Nanobody edits against a HicB family antitoxin

The target is a type II toxin-antitoxin system HicB family antitoxin from Actinomycetota, possibly one domain of it: MNNYTAVCRRSGDWWAVTVPEVKGIHSQVRRLAEAETMAREAIALFLDVASDSFAVTVRPEVPDAEDVLDALRAR

The starting binder is a nanobody, numbered sequentially along its chain: EVQLVESGGGLVQPGGSLTLSCAASGFTFSDYIMAWYRQAPGKKRELVAFILPGGSTNYMDSVKGRFTISRDNAKNSVYLQMNSLRAEDTAVYYCAAKRYGERRPSWGQGTLVTVSS

In silico complex, binder last:
Amino acid sequence: MNNYTAVCRRSGDWWAVTVPEVKGIHSQVRRLAEAETMAREAIALFLDVASDSFAVTVRPEVPDAEDVLDALRAR
Amino acid sequence: EVQLVESGGGLVQPGGSLTLSCAASGFTFSDYIMAWYRQAPGKKRELVAFILPGGSTNYMDSVKGRFTISRDNAKNSVYLQMNSLRAEDTAVYYCAAKRYGERRPSWGQGTLVTVSS
Repeated sequence: MNNYTAVCRRSGDWWAVTVPEVKGIHSQVRRLAEAETMAREAIALFLDVASDSFAVTVRPEVPDAEDVLDALRAR
Repeated sequence: EVQLVESGGGLVQPGGSLTLSCAASGFTFSDYIMAWYRQAPGKKRELVAFILPGGSTNYMDSVKGRFTISRDNAKNSVYLQMNSLRAEDTAVYYCAAKRYGERRPSWGQGTLVTVSS
């Protein structure tokens, strides 16, 4: 069973999602919670495989200044 | 019954623009992943872009930055804005709809886009 990584980087109002193991996937999601689902559907469509035949690990990169500010405001 | 009808194809010069439309009926449009595929002569049908119910998108490398997929849930329609068109974009473009986890989408009839001088 293959394991893929959904690397997520905040970019303005979106999270940019890439999959290093699969060249050519360039996804945008509004919320980090959507990243696994987006990556899973993209990988399945790109490689023409069943969407439940592989694993996806979501890896958010180190929070940027906006993410830190949002966490502080929630307090 | 899923029904998908593409329109907007035609002949356009390199560097030009076209907007493809796909009108959908027979299913709960807002719950479906919508996609555009294309098939050039002698080649396999390939994914171009898709858009999730929530609006998140994905593009193949060769079209990223040139094509934009969008959806209008009130009109049960999906669009593909194609800019900076090149000869290699010549193909029949297909609208597709699928639920999450389905392997095979439902297909439209296709609309021909020809990019030629």

All structures and changes in binding here are computed, not measured.

Does changing the binder's serine 56 to tyrosine, lysine 98 to arginine and tyrosine 100 to lysine reduce its predicted affinity? Yes, it reduces it. Originally, Ser56 in CDR2 hydrogen-bonds to target Gln28 and Glu34, while in CDR3 Lys98 forms a salt bridge with target Glu41 and Tyr100 rests against it. The variant cannot be placed reliably, so the cause is unclear.

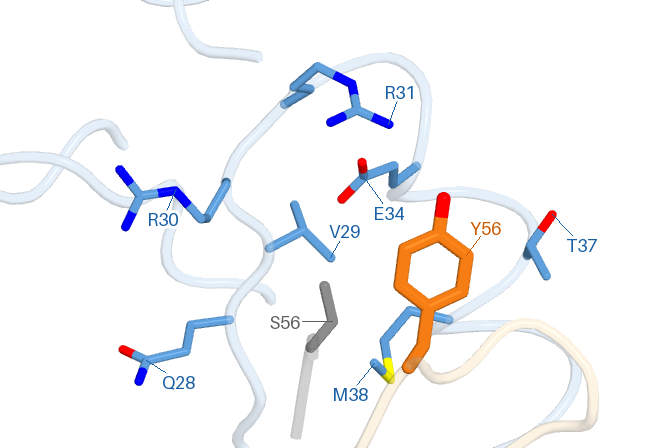
Serine 56 to tyrosine near target Gln28, Val29 and Glu34, with the old side chain gray, the new one orange and target residues blue. Throughout, dashed lines are the polar contacts of just the one model drawn; the text counts only contacts that most of the models share.

Does the variant with serine 56 to asparagine and asparagine 58 to glycine enhance binding? Yes, it enhances predicted binding and becomes the parent sequence. Asn56 keeps the hydrogen bond to target Glu34 and adds contact with Met38. Gly58 gives up hydrogen bonds to the target strand at His26 and Ser27, but losing a side chain may let CDR2 settle more comfortably.

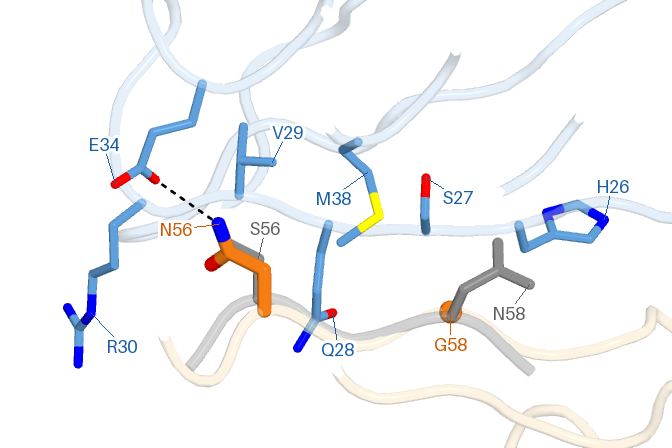
Serine 56 to asparagine and asparagine 58 to glycine, with target His26, Ser27, Glu34 and Met38.

Are leucine 52 to isoleucine, arginine 103 to proline and proline 105 to asparagine a help, a hindrance or neither? A predicted hindrance. In CDR2, Leu52 lies against target Met38 and Glu41, whereas Ile52, branching nearer its backbone, reaches only Met38. In CDR3, Pro103 meets target Ala50 and Asn105 grazes Leu45, apparently without compensating.

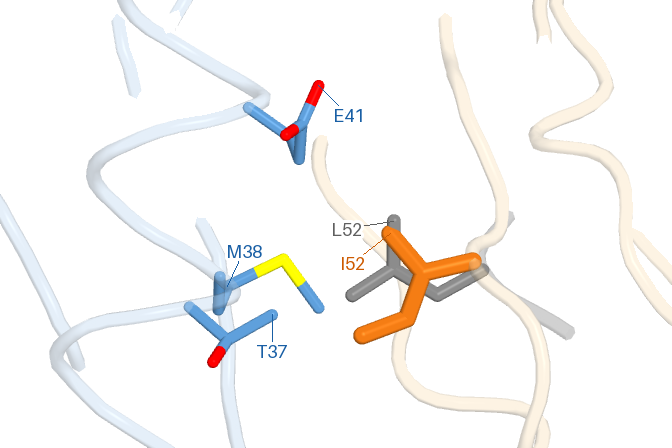
Leucine 52 to isoleucine, with target Thr37, Met38 and Glu41.

Do leucine 52 to isoleucine, arginine 99 to glycine and arginine 103 to proline tend to improve or spoil binding? They tend to spoil it, as modelled. Ile52 again loses target Glu41, while the CDR3 edits change no contacts. The isoleucine is a plausible cause, though this round does not isolate it.

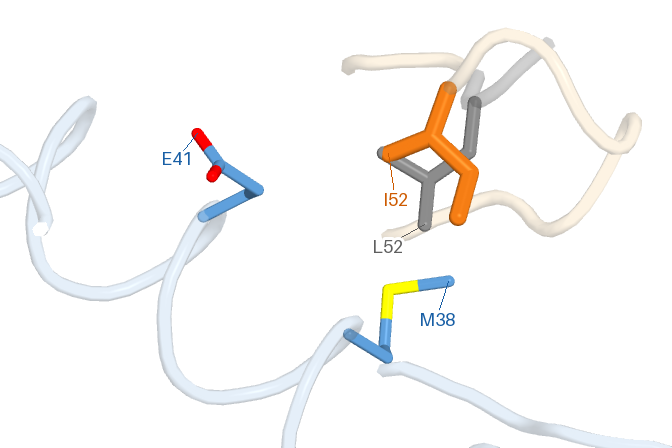
Leucine 52 to isoleucine beside target Met38 and Glu41.

Does changing isoleucine 33 to threonine, glycine 101 to serine and arginine 103 to proline reduce affinity? No, it raises predicted affinity, and all three enter the parent sequence. In CDR1, Thr33 hydrogen-bonds to target Glu41, which isoleucine only leaned on, although binder Lys98 loses its salt bridge there. Faint contacts with a target loop become hydrogen bonds, from Ser101 to Asp52 and from the Pro103 backbone to Val49. Hydroxyls suit carboxylates and proline may steady CDR3, but the contributions cannot be separated.

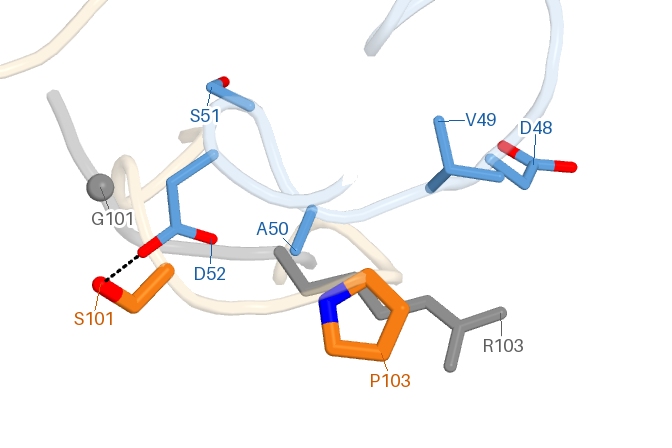
Arginine 103 to proline and glycine 101 to serine, with target Asp48 through Asp52.

Does the variant with tyrosine 59 to glutamine, serine 101 to phenylalanine and glutamate 102 to isoleucine enhance binding? No, predicted binding is about the same, and the parent sequence stays. Binder position 59 bonds to target His26 through its backbone, which glutamine preserves. Phe101 trades a hydrogen bond for packing against target Asp52, and Ile102 remains peripheral. New bonds from binder Thr57 to target Gln28 may offset any loss.

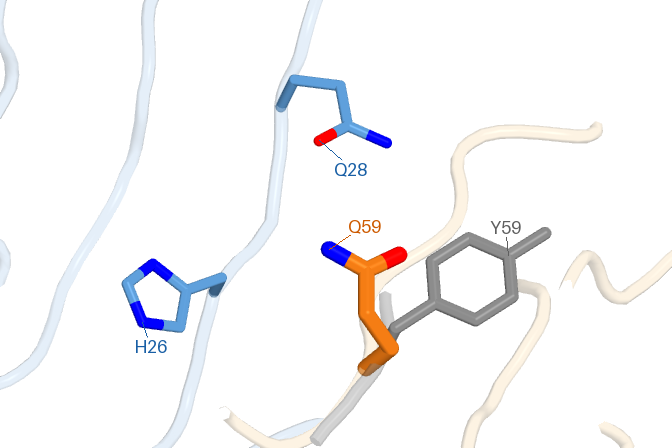
Tyrosine 59 to glutamine, with target His26 and Gln28.

What is the verdict on leucine 52 to arginine: help, hindrance or neither? A hindrance to predicted binding. Arg52 gains a salt bridge with target Glu41 and keeps Met38 but loses Thr37, while binder Phe50 parts from target Ile25. Leucine's nonpolar fit on this helix seems worth more than an added charge pair.

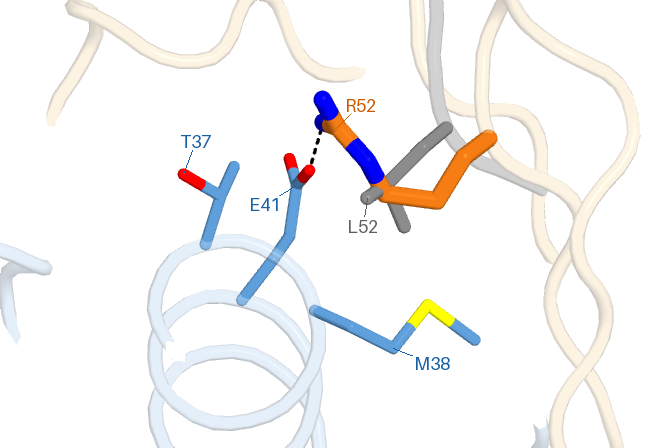
Leucine 52 to arginine, with target Thr37, Met38 and Glu41.

Do glycine 58 to asparagine and glutamate 102 to aspartate tend to improve or spoil binding? They are predicted to spoil it badly. Gly58 only brushes target His26, Ser27 and Met38, Glu102 skims target Val49 and Ala50, and the variant has no dependable bound structure. The interface may now lack room for asparagine, although the aspartate could also contribute.

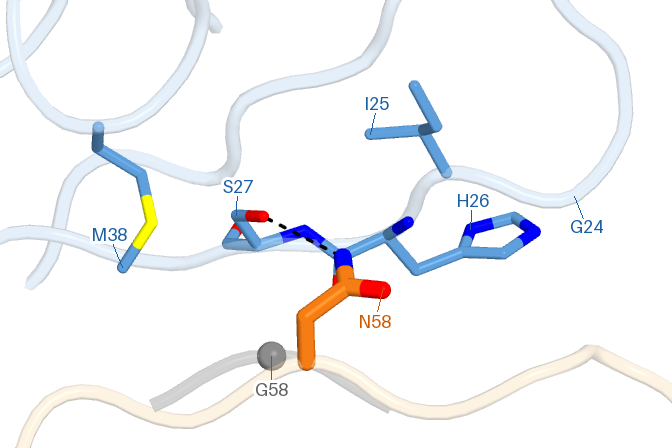
Glycine 58 to asparagine, with target His26, Ser27 and Met38.

Does lysine 98 to tyrosine reduce the binder's affinity? Yes, it sharply reduces predicted affinity. Lys98 lies along target Ala44 and Leu45 and hydrogen-bonds to the Val49 backbone. A rigid ring probably cannot replace that flexible chain and amino tip, though the variant's placement is too uncertain to show how.

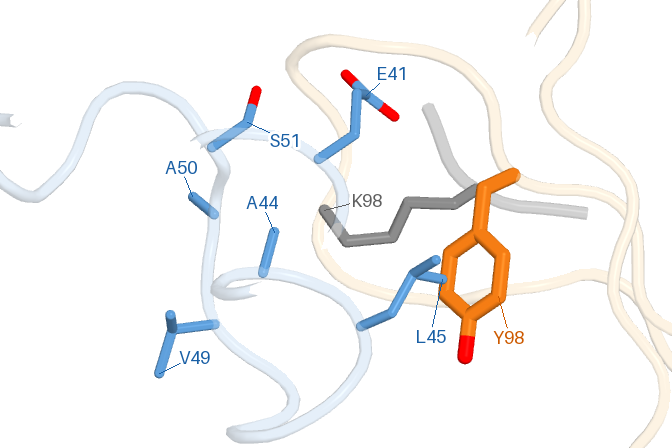
Lysine 98 to tyrosine, with target Ala44, Leu45 and Val49.

Does the arginine 99 to glycine variant enhance binding? Yes, it enhances predicted binding and becomes the parent sequence. Neither residue holds a steady contact with the target, and binder Leu47 and Met60 lose contact with target Phe46, so contacts do not explain the gain. Glycine may ease the bend of CDR3.

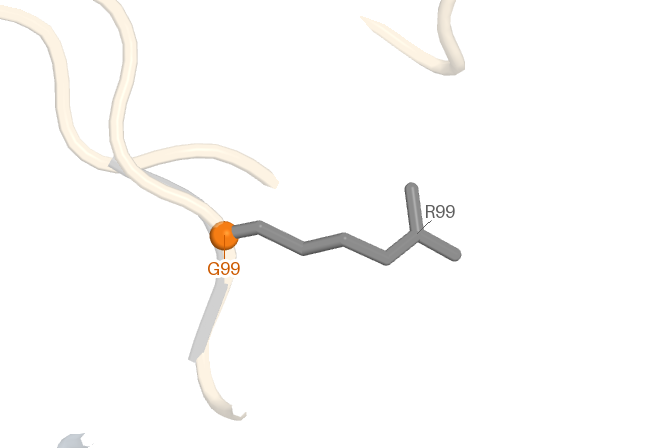
Arginine 99 to glycine, with no target residue close enough to draw.

Are tyrosine 100 to valine and serine 101 to arginine a help, a hindrance or neither? A large predicted hindrance. Tyr100 lies against target Arg40, Ser51 and Asp52 and bonds to Ser51 through its backbone, whereas Val100 merely grazes target Glu41. Arg101 loses serine's bond to target Asp52 despite its complementary charge. Binder Lys98 and Pro103 also lose their bonds to target Val49, suggesting that CDR3 loosens as a unit.

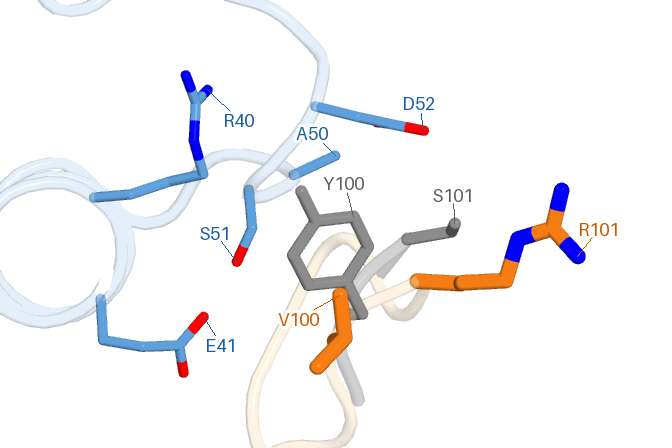
Tyrosine 100 to valine and serine 101 to arginine, with target Arg40, Ser51 and Asp52.

Do glutamate 102 to valine and proline 103 to isoleucine tend to improve or spoil binding? They tend to spoil predicted binding. Binder position 102 stays marginal, but Ile103 loses proline's packing and backbone bond with target Val49. The proline ring may hold the backbone in the shape this pairing needs.

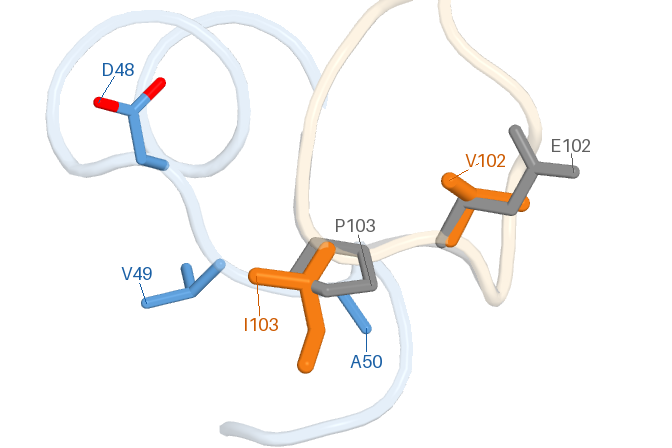
Proline 103 to isoleucine and glutamate 102 to valine, with target Asp48, Val49 and Ala50.

Does changing leucine 52 to methionine, glycine 58 to isoleucine and serine 101 to glycine reduce affinity? Yes, it greatly reduces computed affinity. Met52 loses target Thr37, Gly101 loses target Asp52, and Ile58 meets target Phe46 as the binder shifts. Binder Thr33 and Phe50 shed contacts too. Bulk at position 58 may drive the shift, but the edits are not tested separately.

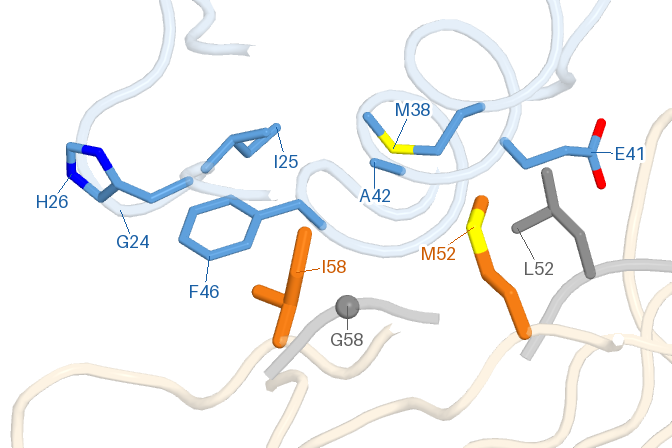
Leucine 52 to methionine and glycine 58 to isoleucine, with target Met38, Glu41 and Phe46.

Does the variant with lysine 98 to serine and serine 101 to threonine enhance binding? No, it strongly reduces predicted binding. Ser98 seems too short to reach the target's Val49 backbone, and Thr101 loses the bond to target Asp52 despite keeping a hydroxyl. Binder Tyr100 and Pro103 also lose their backbone pairing with that loop.

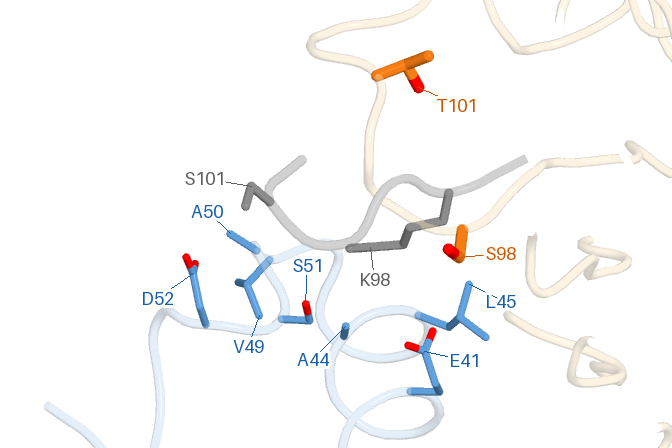
Lysine 98 to serine and serine 101 to threonine, with target Leu45, Val49 and Asp52.

Do aspartate 31 to threonine, glycine 54 to aspartate and asparagine 56 to serine amount to a help, a hindrance or neither? A major predicted hindrance. Asp54 brings a negative charge near target Glu34, probably repelling it, and Ser56 only brushes target Met38, where asparagine packed. Binder position 31 makes no steady contact either way.

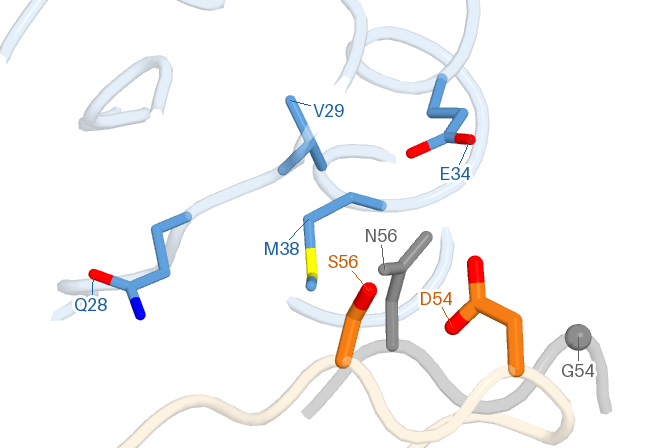
Asparagine 56 to serine and glycine 54 to aspartate, with target Gln28, Glu34 and Met38.

Does threonine 57 to histidine tend to improve or spoil binding? It tends to spoil modelled binding. Both residues sit lightly against target Ser27, Gln28 and Met38, and binder Asn56 even gains a hydrogen bond to target Glu34. The contacts leave this decline unexplained.

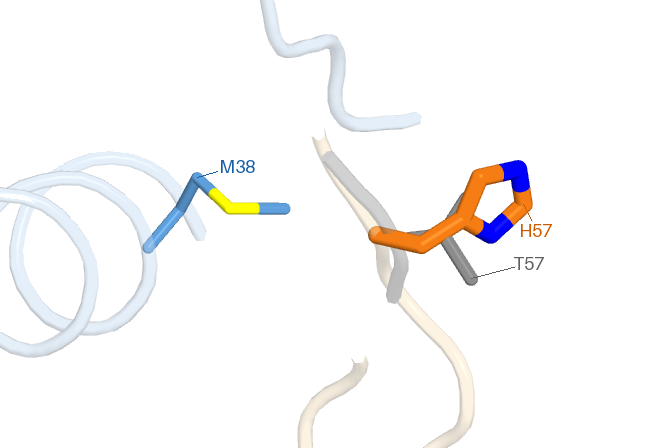
Threonine 57 to histidine beside target Met38.

The best design, predicted to bind far better than the start, carries Thr33, Asn56, Gly58, Gly99, Ser101 and Pro103: EVQLVESGGGLVQPGGSLTLSCAASGFTFSDYTMAWYRQAPGKKRELVAFILPGGNTGYMDSVKGRFTISRDNAKNSVYLQMNSLRAEDTAVYYCAAKGYSEPRPSWGQGTLVTVSS

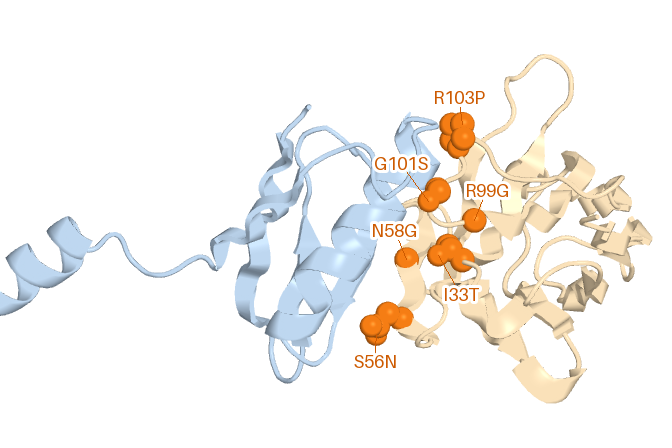
The final complex, with the target pale blue, the binder pale orange and side chains that differ from the start as orange spheres.

The predictions favor a binder that covers the target's helix while holding the neighboring strand and loop. On the helix, that means nonpolar Phe50 and Leu52, along with Asn56, around target Met38, and a small hydroxyl at binder position 33 for target Glu41. Along the strand, they favor glycine at binder position 58 and a backbone bond from position 59 to target His26. The target loop from Val49 to Asp52 is best served by a CDR3 with long, flexible Lys98, glycine at 99, aromatic Tyr100, small polar Ser101 and rigid Pro103.

Single edits argue against the binder carrying arginine at 52, histidine at 57 or tyrosine at 98. Combined edits caution, less directly, against isoleucine at 52, bulk at 58, an acid near target Glu34 and shorter side chains at 98 or 100.